The target was small ribosomal subunit protein bS6.

Target sequence: MKYYEIVLMIHPDKSDKVKVFISNYNRFIVEKKGKVHRTEDWGRRQLAYPIKKLQKAHYILMNIELSSNYIHEVRKKIQFDNFIIRHLIMCTTKNNITPSIMMNAVKEQQQEKRLSPVTNRSLVS

Starting nanobody, numbered sequentially along the chain: QVKLEESGGGLVQAGGSLRLSCAASGRTGIIYYMGWFRQTPGKERELVAAIRWRGGDTHYADSVKGRFTISRDNAKSTVYLQMNSLKPEDTAVYYCAALILMSEYLYWGPGTQVTVSS

Here is the predicted structure of the unmutated complex.
Amino acid sequence: MKYYEIVLMIHPDKSDKVKVFISNYNRFIVEKKGKVHRTEDWGRRQLAYPIKKLQKAHYILMNIELSSNYIHEVRKKIQFDNFIIRHLIMCTTKNNITPSIMMNAVKEQQQEKRLSPVTNRSLVS
Amino acid sequence: QVKLEESGGGLVQAGGSLRLSCAASGRTGIIYYMGWFRQTPGKERELVAAIRWRGGDTHYADSVKGRFTISRDNAKSTVYLQMNSLKPEDTAVYYCAALILMSEYLYWGPGTQVTVSS
Repeated sequence: MKYYEIVLMIHPDKSDKVKVFISNYNRFIVEKKGKVHRTEDWGRRQLAYPIKKLQKAHYILMNIELSSNYIHEVRKKIQFDNFIIRHLIMCTTKNNITPSIMMNAVKEQQQEKRLSPVTNRSLVS
Repeated sequence: QVKLEESGGGLVQAGGSLRLSCAASGRTGIIYYMGWFRQTPGKERELVAAIRWRGGDTHYADSVKGRFTISRDNAKSTVYLQMNSLKPEDTAVYYCAALILMSEYLYWGPGTQVTVSS
């Protein structure tokens, strides 16, 4: 069992569907013998830069516990969801996710390449 | 672009206190985490303290637990590091760092020198 933090950016026109959306993902994770430890609805937020002409997105954060065998299925469900414009999945430690995330960001920037930002989801593992 | 600027560094005697501040400005987007790293010459940057912007969960390096406190003011987009009971081994350049949600990397301040004399 591993711990994951998932951030979802949902098309702002679908904010009214967020509760159903969260319920569906909760059930999917439980069906895979996972646990949903925390869900945060951040609402619609201004984007730092436009994404495909969108100025806002509806943000959801989830902290889950799931076998690493099943995280790919969660990723696939997210990838096929027409409502999700972007996502981030980060593997975290059970005790505290904050240091893992910050230290992973440092490692991914890598000392020799810090002048060129790395565009990817490398913070997720 | 987000811009980070530290203040509050300086010279202090062992046992003393300093308070560092770091303000985020510019087009910040959604701040996900902020924190403080420190670096001495010839060594890699070490995470000192971090705070999850939403919810306020904190983390501290073992070497500073009980002596340092991280906090934030969401309205000012500012993170603070209260450093108490300072030791000569705390001498370093302290860097503010911010992780912006969906960004590729940490944003860094220019750093502020903290020097603790014995």

All structures and outcomes here were computed, and none was checked by experiment.

## Step 1: L106->P

L106->P in CDR3 was predicted to be helpful. The starting nanobody had no reliable pose, whereas the proline variant settled against a target helix, with P106 touching A105 and Q109 and hydrogen bonding to Q109 through its backbone. Proline restricts backbone motion and may have steadied this version of the loop. The variant became the parent sequence.

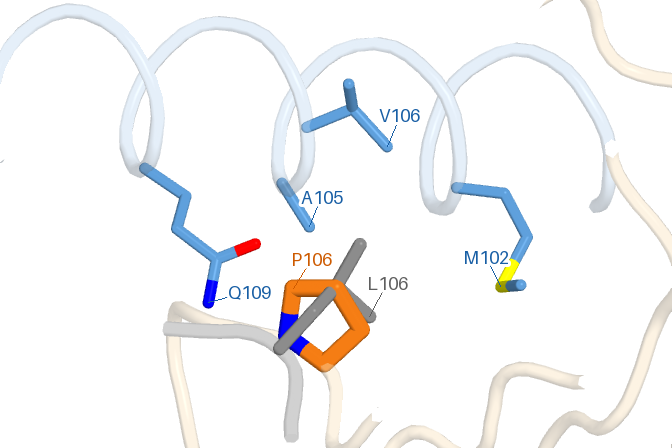
L106->P near target A105 and Q109, with the old side chain gray, the new one orange and target residues blue. Only one of the repeated predictions is pictured each time, with dashes for its possible hydrogen bonds; a bond that most other predictions lack is treated as absent in the text.

## Step 2: P106->H

P106->H was predicted to be very harmful. The contacts with target A105 and Q109 gave way to an uncertain pose. A polar aromatic ring may suit this helix surface less well than an aliphatic side chain.

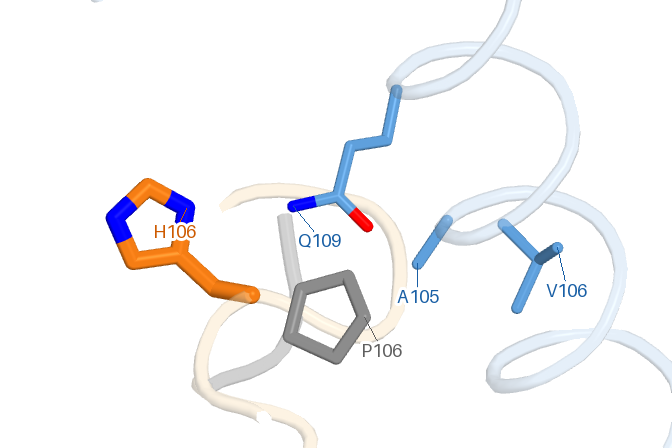
P106->H laid onto the parent's pose, beside target A105, V106 and Q109.

## Step 3: R27->Y, I51->N, P106->T

Together, R27->Y (CDR1), I51->N (CDR2) and P106->T (CDR3) were predicted to be very harmful. Binder R27 had hydrogen bonded to the backbone of target Q46 and rested on L47 and A48, while binder I51 only grazed target T98. Position 106 also lost its proline. No dependable pose remained, and the cause could not be narrowed to one mutation.

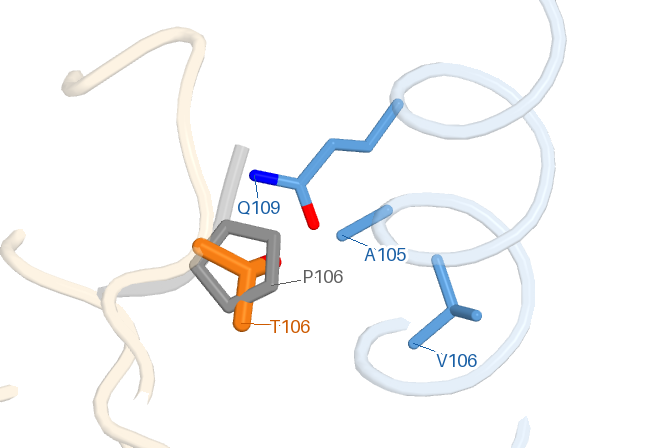
P106->T overlaid on the parent's pose, with target A105, V106 and Q109.

## Step 4: I31->F, Y33->S, M102->K

Combining I31->F and Y33->S in CDR1 with M102->K in CDR3 was predicted to be strongly harmful. Binder I31 had merely brushed target W42, but Y33 had lain against target T98, I101 and M102. The binder's own M102 had sat on the target's sheet, among V7, L8, M9, R86, H87 and L88. Shrinking the tyrosine or putting a charge into that largely hydrophobic patch could each explain why the pose dissolved.

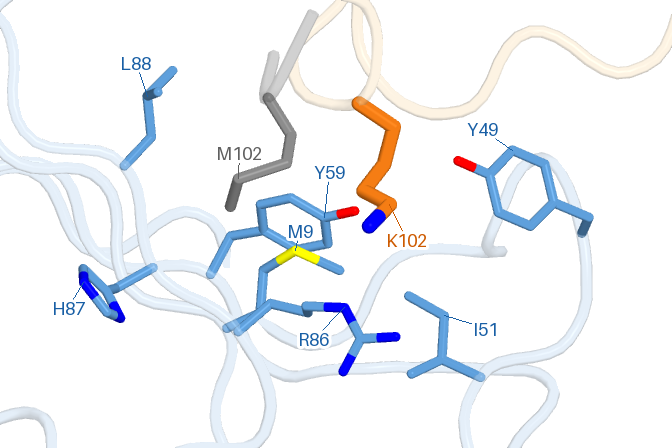
M102->K among target M9, Y59, R86, H87 and L88.

## Step 5: I30->Y

The CDR1 mutation I30->Y was predicted to be harmful. Tyrosine kept isoleucine's contact with target R45, reached Y59 and hydrogen bonded to the Q46 backbone. Binder M102 also gained contact with target Y59. These additions did not explain the decline, and the parent sequence stayed.

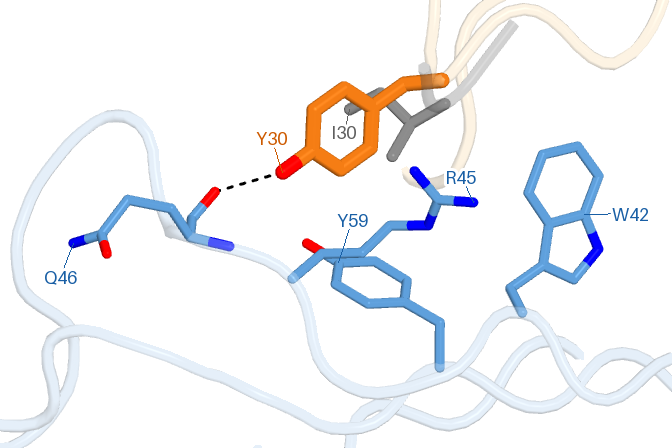
I30->Y beside target R45, Q46 and Y59.

## Step 6: G29->Y, G55->V, M102->Y

G29->Y (CDR1), G55->V (CDR2) and M102->Y (CDR3) were jointly predicted to be very harmful. Binder G29 had made a backbone hydrogen bond to target R45, and G55 had no consistent contact. The model could no longer place the nanobody reliably. Bulky replacements may have distorted the loops, or the hydroxyl at 102 may have suited the hydrophobic patch poorly.

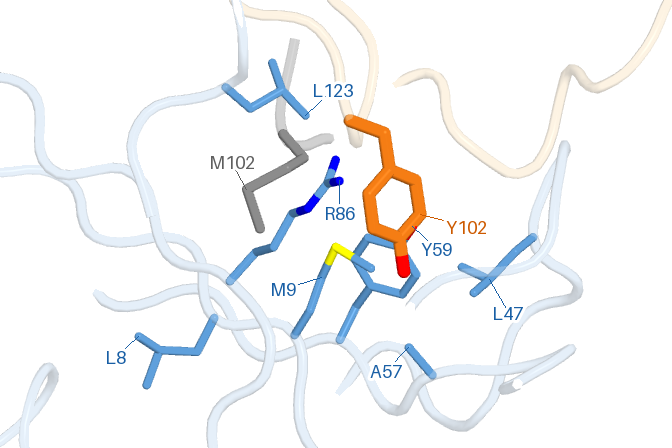
M102->Y laid onto the parent's pose, near target M9, Y59 and R86.

## Step 7: R27->T

On its own, R27->T was predicted to be harmful, and it left the pose uncertain. Threonine was probably too short to replace arginine's hydrogen bond to the target Q46 backbone and its packing along L47 and A48.

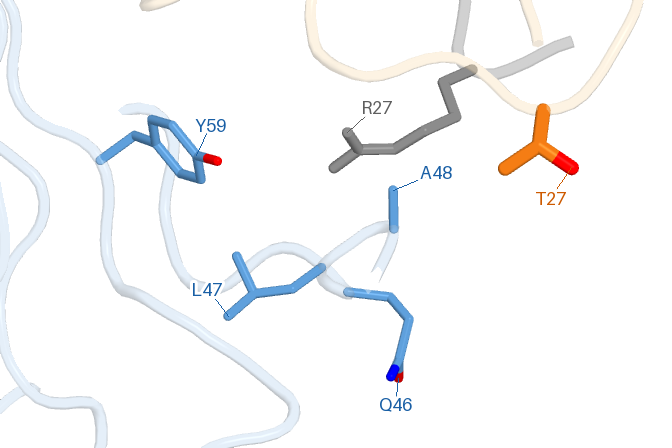
R27->T superposed on the parent's pose, with target Q46, L47 and A48.

## Step 8: I31->P, R52->S, E104->R

The combination of I31->P (CDR1), R52->S (CDR2) and E104->R (CDR3) was predicted to be severely harmful. Binder I31 and E104 had made only glancing contacts, but R52 had formed salt bridges with target E5 and E40, despite lying against the like-charged R38. Losing those bridges was a plausible, though not isolated, reason for the loss of a clear pose.

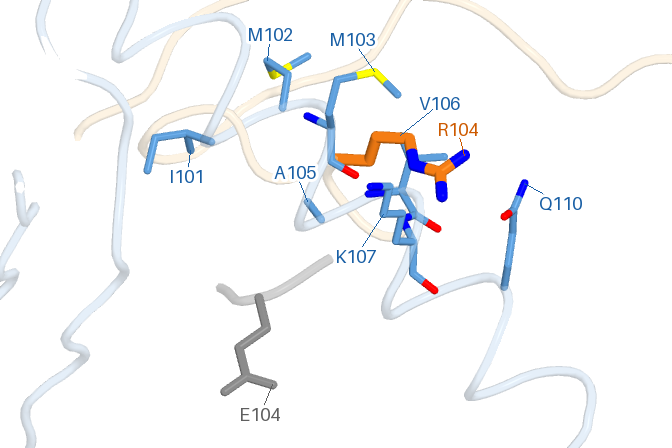
E104->R laid onto the parent's pose, near target A105, V106 and K107.

## Step 9: Y32->D

Y32->D in CDR1 was predicted to be very harmful. The tyrosine had hydrogen bonded to target E5 while leaning on W42 and L61, and without it no convincing pose emerged. Aspartate probably sacrificed that packing and brought a negative charge toward the glutamate.

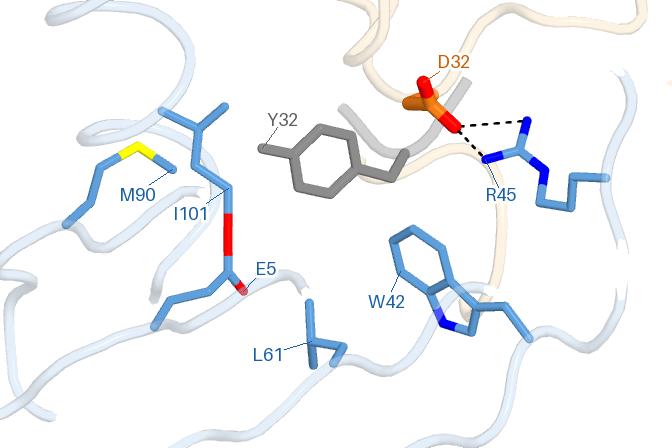
Y32->D with target E5, W42 and L61.

## Step 10: L101->G

Trimming the CDR3 side chain with L101->G was predicted to be highly harmful. Leucine had covered target V7, W42 and Y59. Glycine likely left this hydrophobic surface unfilled and loosened the loop, which would account for the unsettled pose.

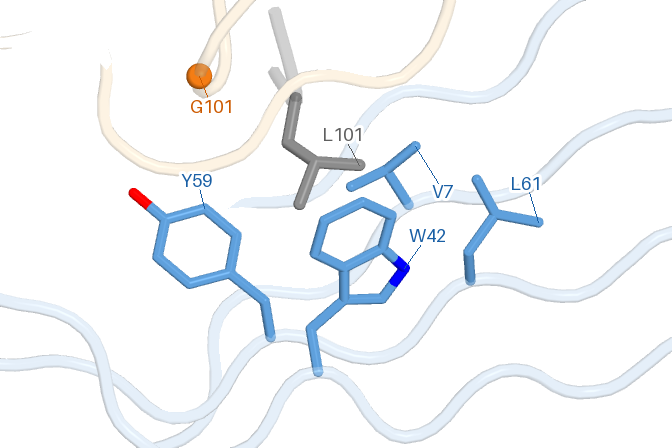
L101->G overlaid on the parent's pose, facing target V7, W42 and Y59.

## Step 11: G35->R

G35->R, at the end of CDR1, was predicted to be very harmful. Glycine had made only faint contact with target M102, yet the arginine variant had no trustworthy pose. There was probably little room for a long, charged side chain beside the target's methionine.

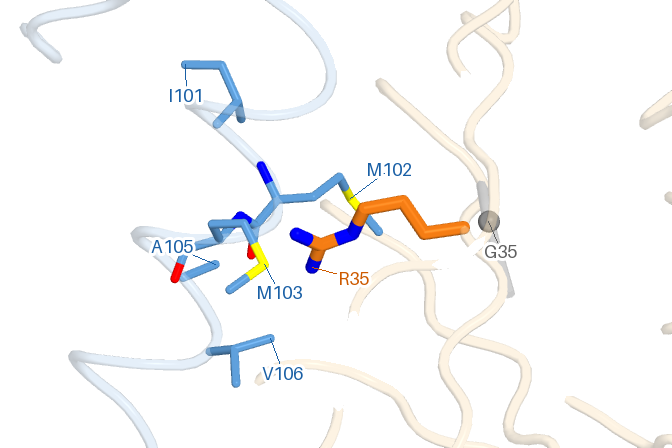
G35->R laid onto the parent's pose, near target I101, M102 and M103.

## Step 12: Y33->S, S103->L, Y105->N

Y33->S, this time with S103->L and Y105->N in CDR3, was predicted to be harmful. Binder S103 had only skimmed target L88, whereas Y105 had lain along target E108, Q109 and E112, hydrogen bonding to the last. The pose again became uncertain. Removal of the Y33 ring was shared with step 4, which made it a suspect without establishing its role.

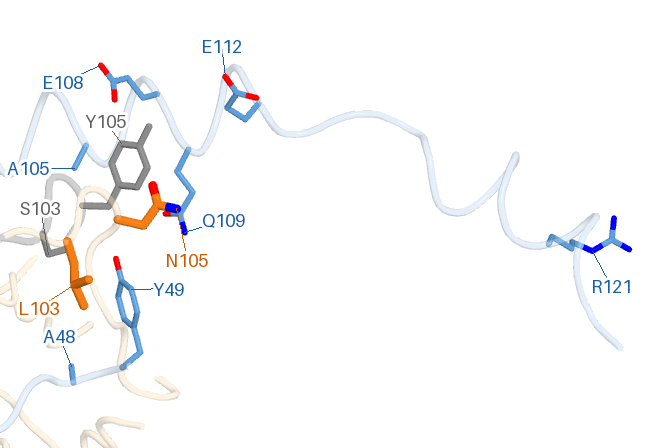
Y105->N and S103->L, with target E108, Q109, E112 and R121.

## Step 13: D57->M, L99->V

Pairing D57->M (CDR2) with L99->V (CDR3) was predicted to be harmful, and yielded no firm pose. Binder D57 had formed a salt bridge with target R38, which methionine could not replace. L99 had lightly touched target I101, M102 and A105, so shortening it may also have contributed.

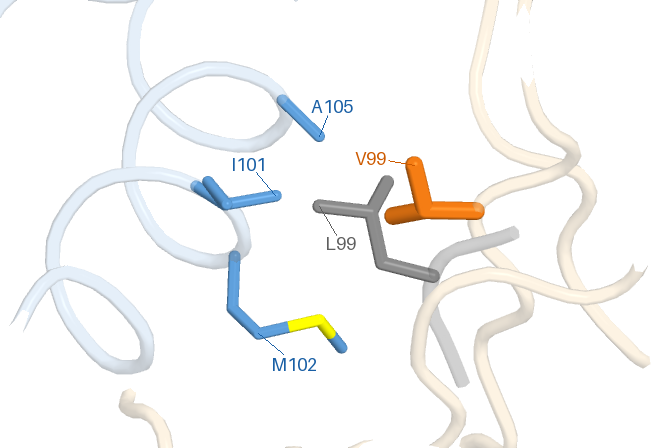
L99->V beside target I101, M102 and A105.

## Step 14: R54->I

R54->I in CDR2 was predicted to be helpful. Arginine had touched target W42 and hydrogen bonded to the D41 backbone, but it sat close to the positive R45. Isoleucine packed against both W42 and R45, suggesting that relief from repulsion outweighed the lost hydrogen bond.

Elsewhere, binder R27 reached target Y49, and binder Y32 reached target L88 and I101. Binder L101 lost contact with target W42, and Y105 lost its hydrogen bond to target E112. This variant became the parent sequence.

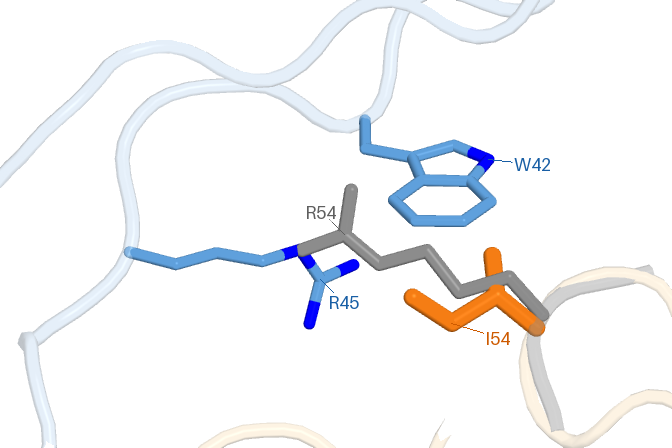
R54->I with target W42 and R45, the old binder laid onto the new pose.

## Step 15: I30->T, M102->F, Y105->K

As a group, I30->T, M102->F and Y105->K were predicted to be helpful. Binder M102 had by then been touching target M9, H87 and L88. Phenylalanine kept these and extended to V7, Y59 and R86, while binder L99 packed more closely on target I101 and M102.

The other two positions drew back: T30 only grazed target R45 and Y59, and K105 kept just a light touch on target Q109. Fuller coverage of the sheet by a nonpolar ring may have compensated, though no mutation was tested alone. All three were carried forward.

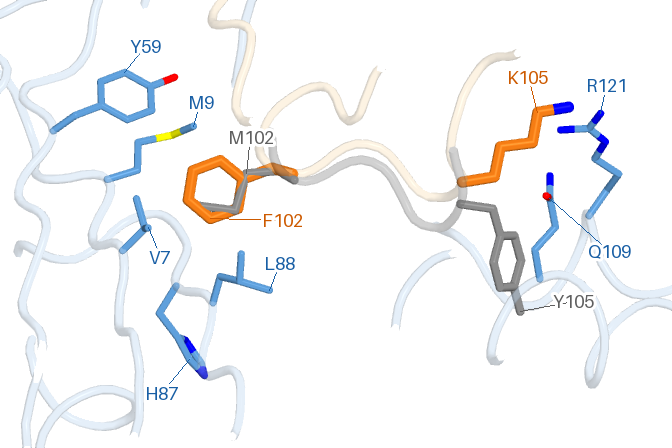
M102->F and Y105->K, with target V7, M9, Y59, L88 and Q109.

## Step 16: G29->N, P106->L

G29->N together with the reversion P106->L was predicted to be helpful. Where glycine had brushed target Q46 and A48, asparagine lay against the L47, A48 and Y49 loop and hydrogen bonded to the backbone of the last two. Binder L106 packed on target A105 and V106 and made a backbone hydrogen bond to Q109, so proline was evidently dispensable in this background.

Binder R52 gained contact with target L61, and E104 packed on target L88. Less favorably, binder D57 approached the like-charged target E40, and L99 lost contact with target I101. Both mutations were kept, and their contributions could not be separated.

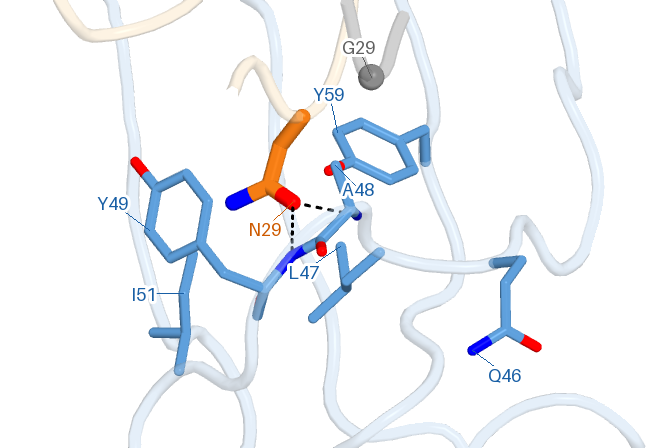
G29->N beside target L47, A48 and Y49.

## What the predictions favored

The best design came from step 16 and differed from the start by G29->N, I30->T, R54->I, M102->F and Y105->K. Its interface was modelled with confidence and predicted to be far better than the start's.

Final sequence: QVKLEESGGGLVQAGGSLRLSCAASGRTNTIYYMGWFRQTPGKERELVAAIRWIGGDTHYADSVKGRFTISRDNAKSTVYLQMNSLKPEDTAVYYCAALILFSEKLYWGPGTQVTVSS

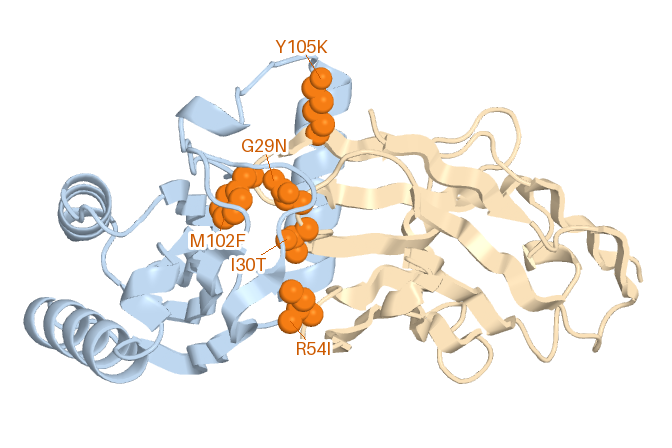
The final complex, with the target pale blue, the binder pale orange and side chains that differ from the start as orange spheres.

On the target's sheet, the predictions favored hydrophobic side chains at binder 101 and 102, with leucine and phenylalanine covering target V7, M9, Y59 and L88 between them. They also favored keeping binder Y32 and Y33, which both ended up hydrogen bonding to target E5 and packing on I101. The target's helical stretch from T98 to Q109 was met by binder Y33, H59, L99 and an aliphatic residue at 106, along with framework F37, L47 and W108.

Around the edge, the preferred design paired binder R52 with target E40 and D57 with target R38. It placed a nonpolar residue at 54 beside target W42 and R45, and asparagine at 29 against the target's loop backbone.

The single mutations argued against an acid at binder 32, glycine at 101, arginine at 35, histidine at 106 and threonine at 27. Lysine or tyrosine at 102 and serine at 33 were disfavored only in combinations. Extra contacts were no guarantee of a better prediction, as tyrosine at 30 showed.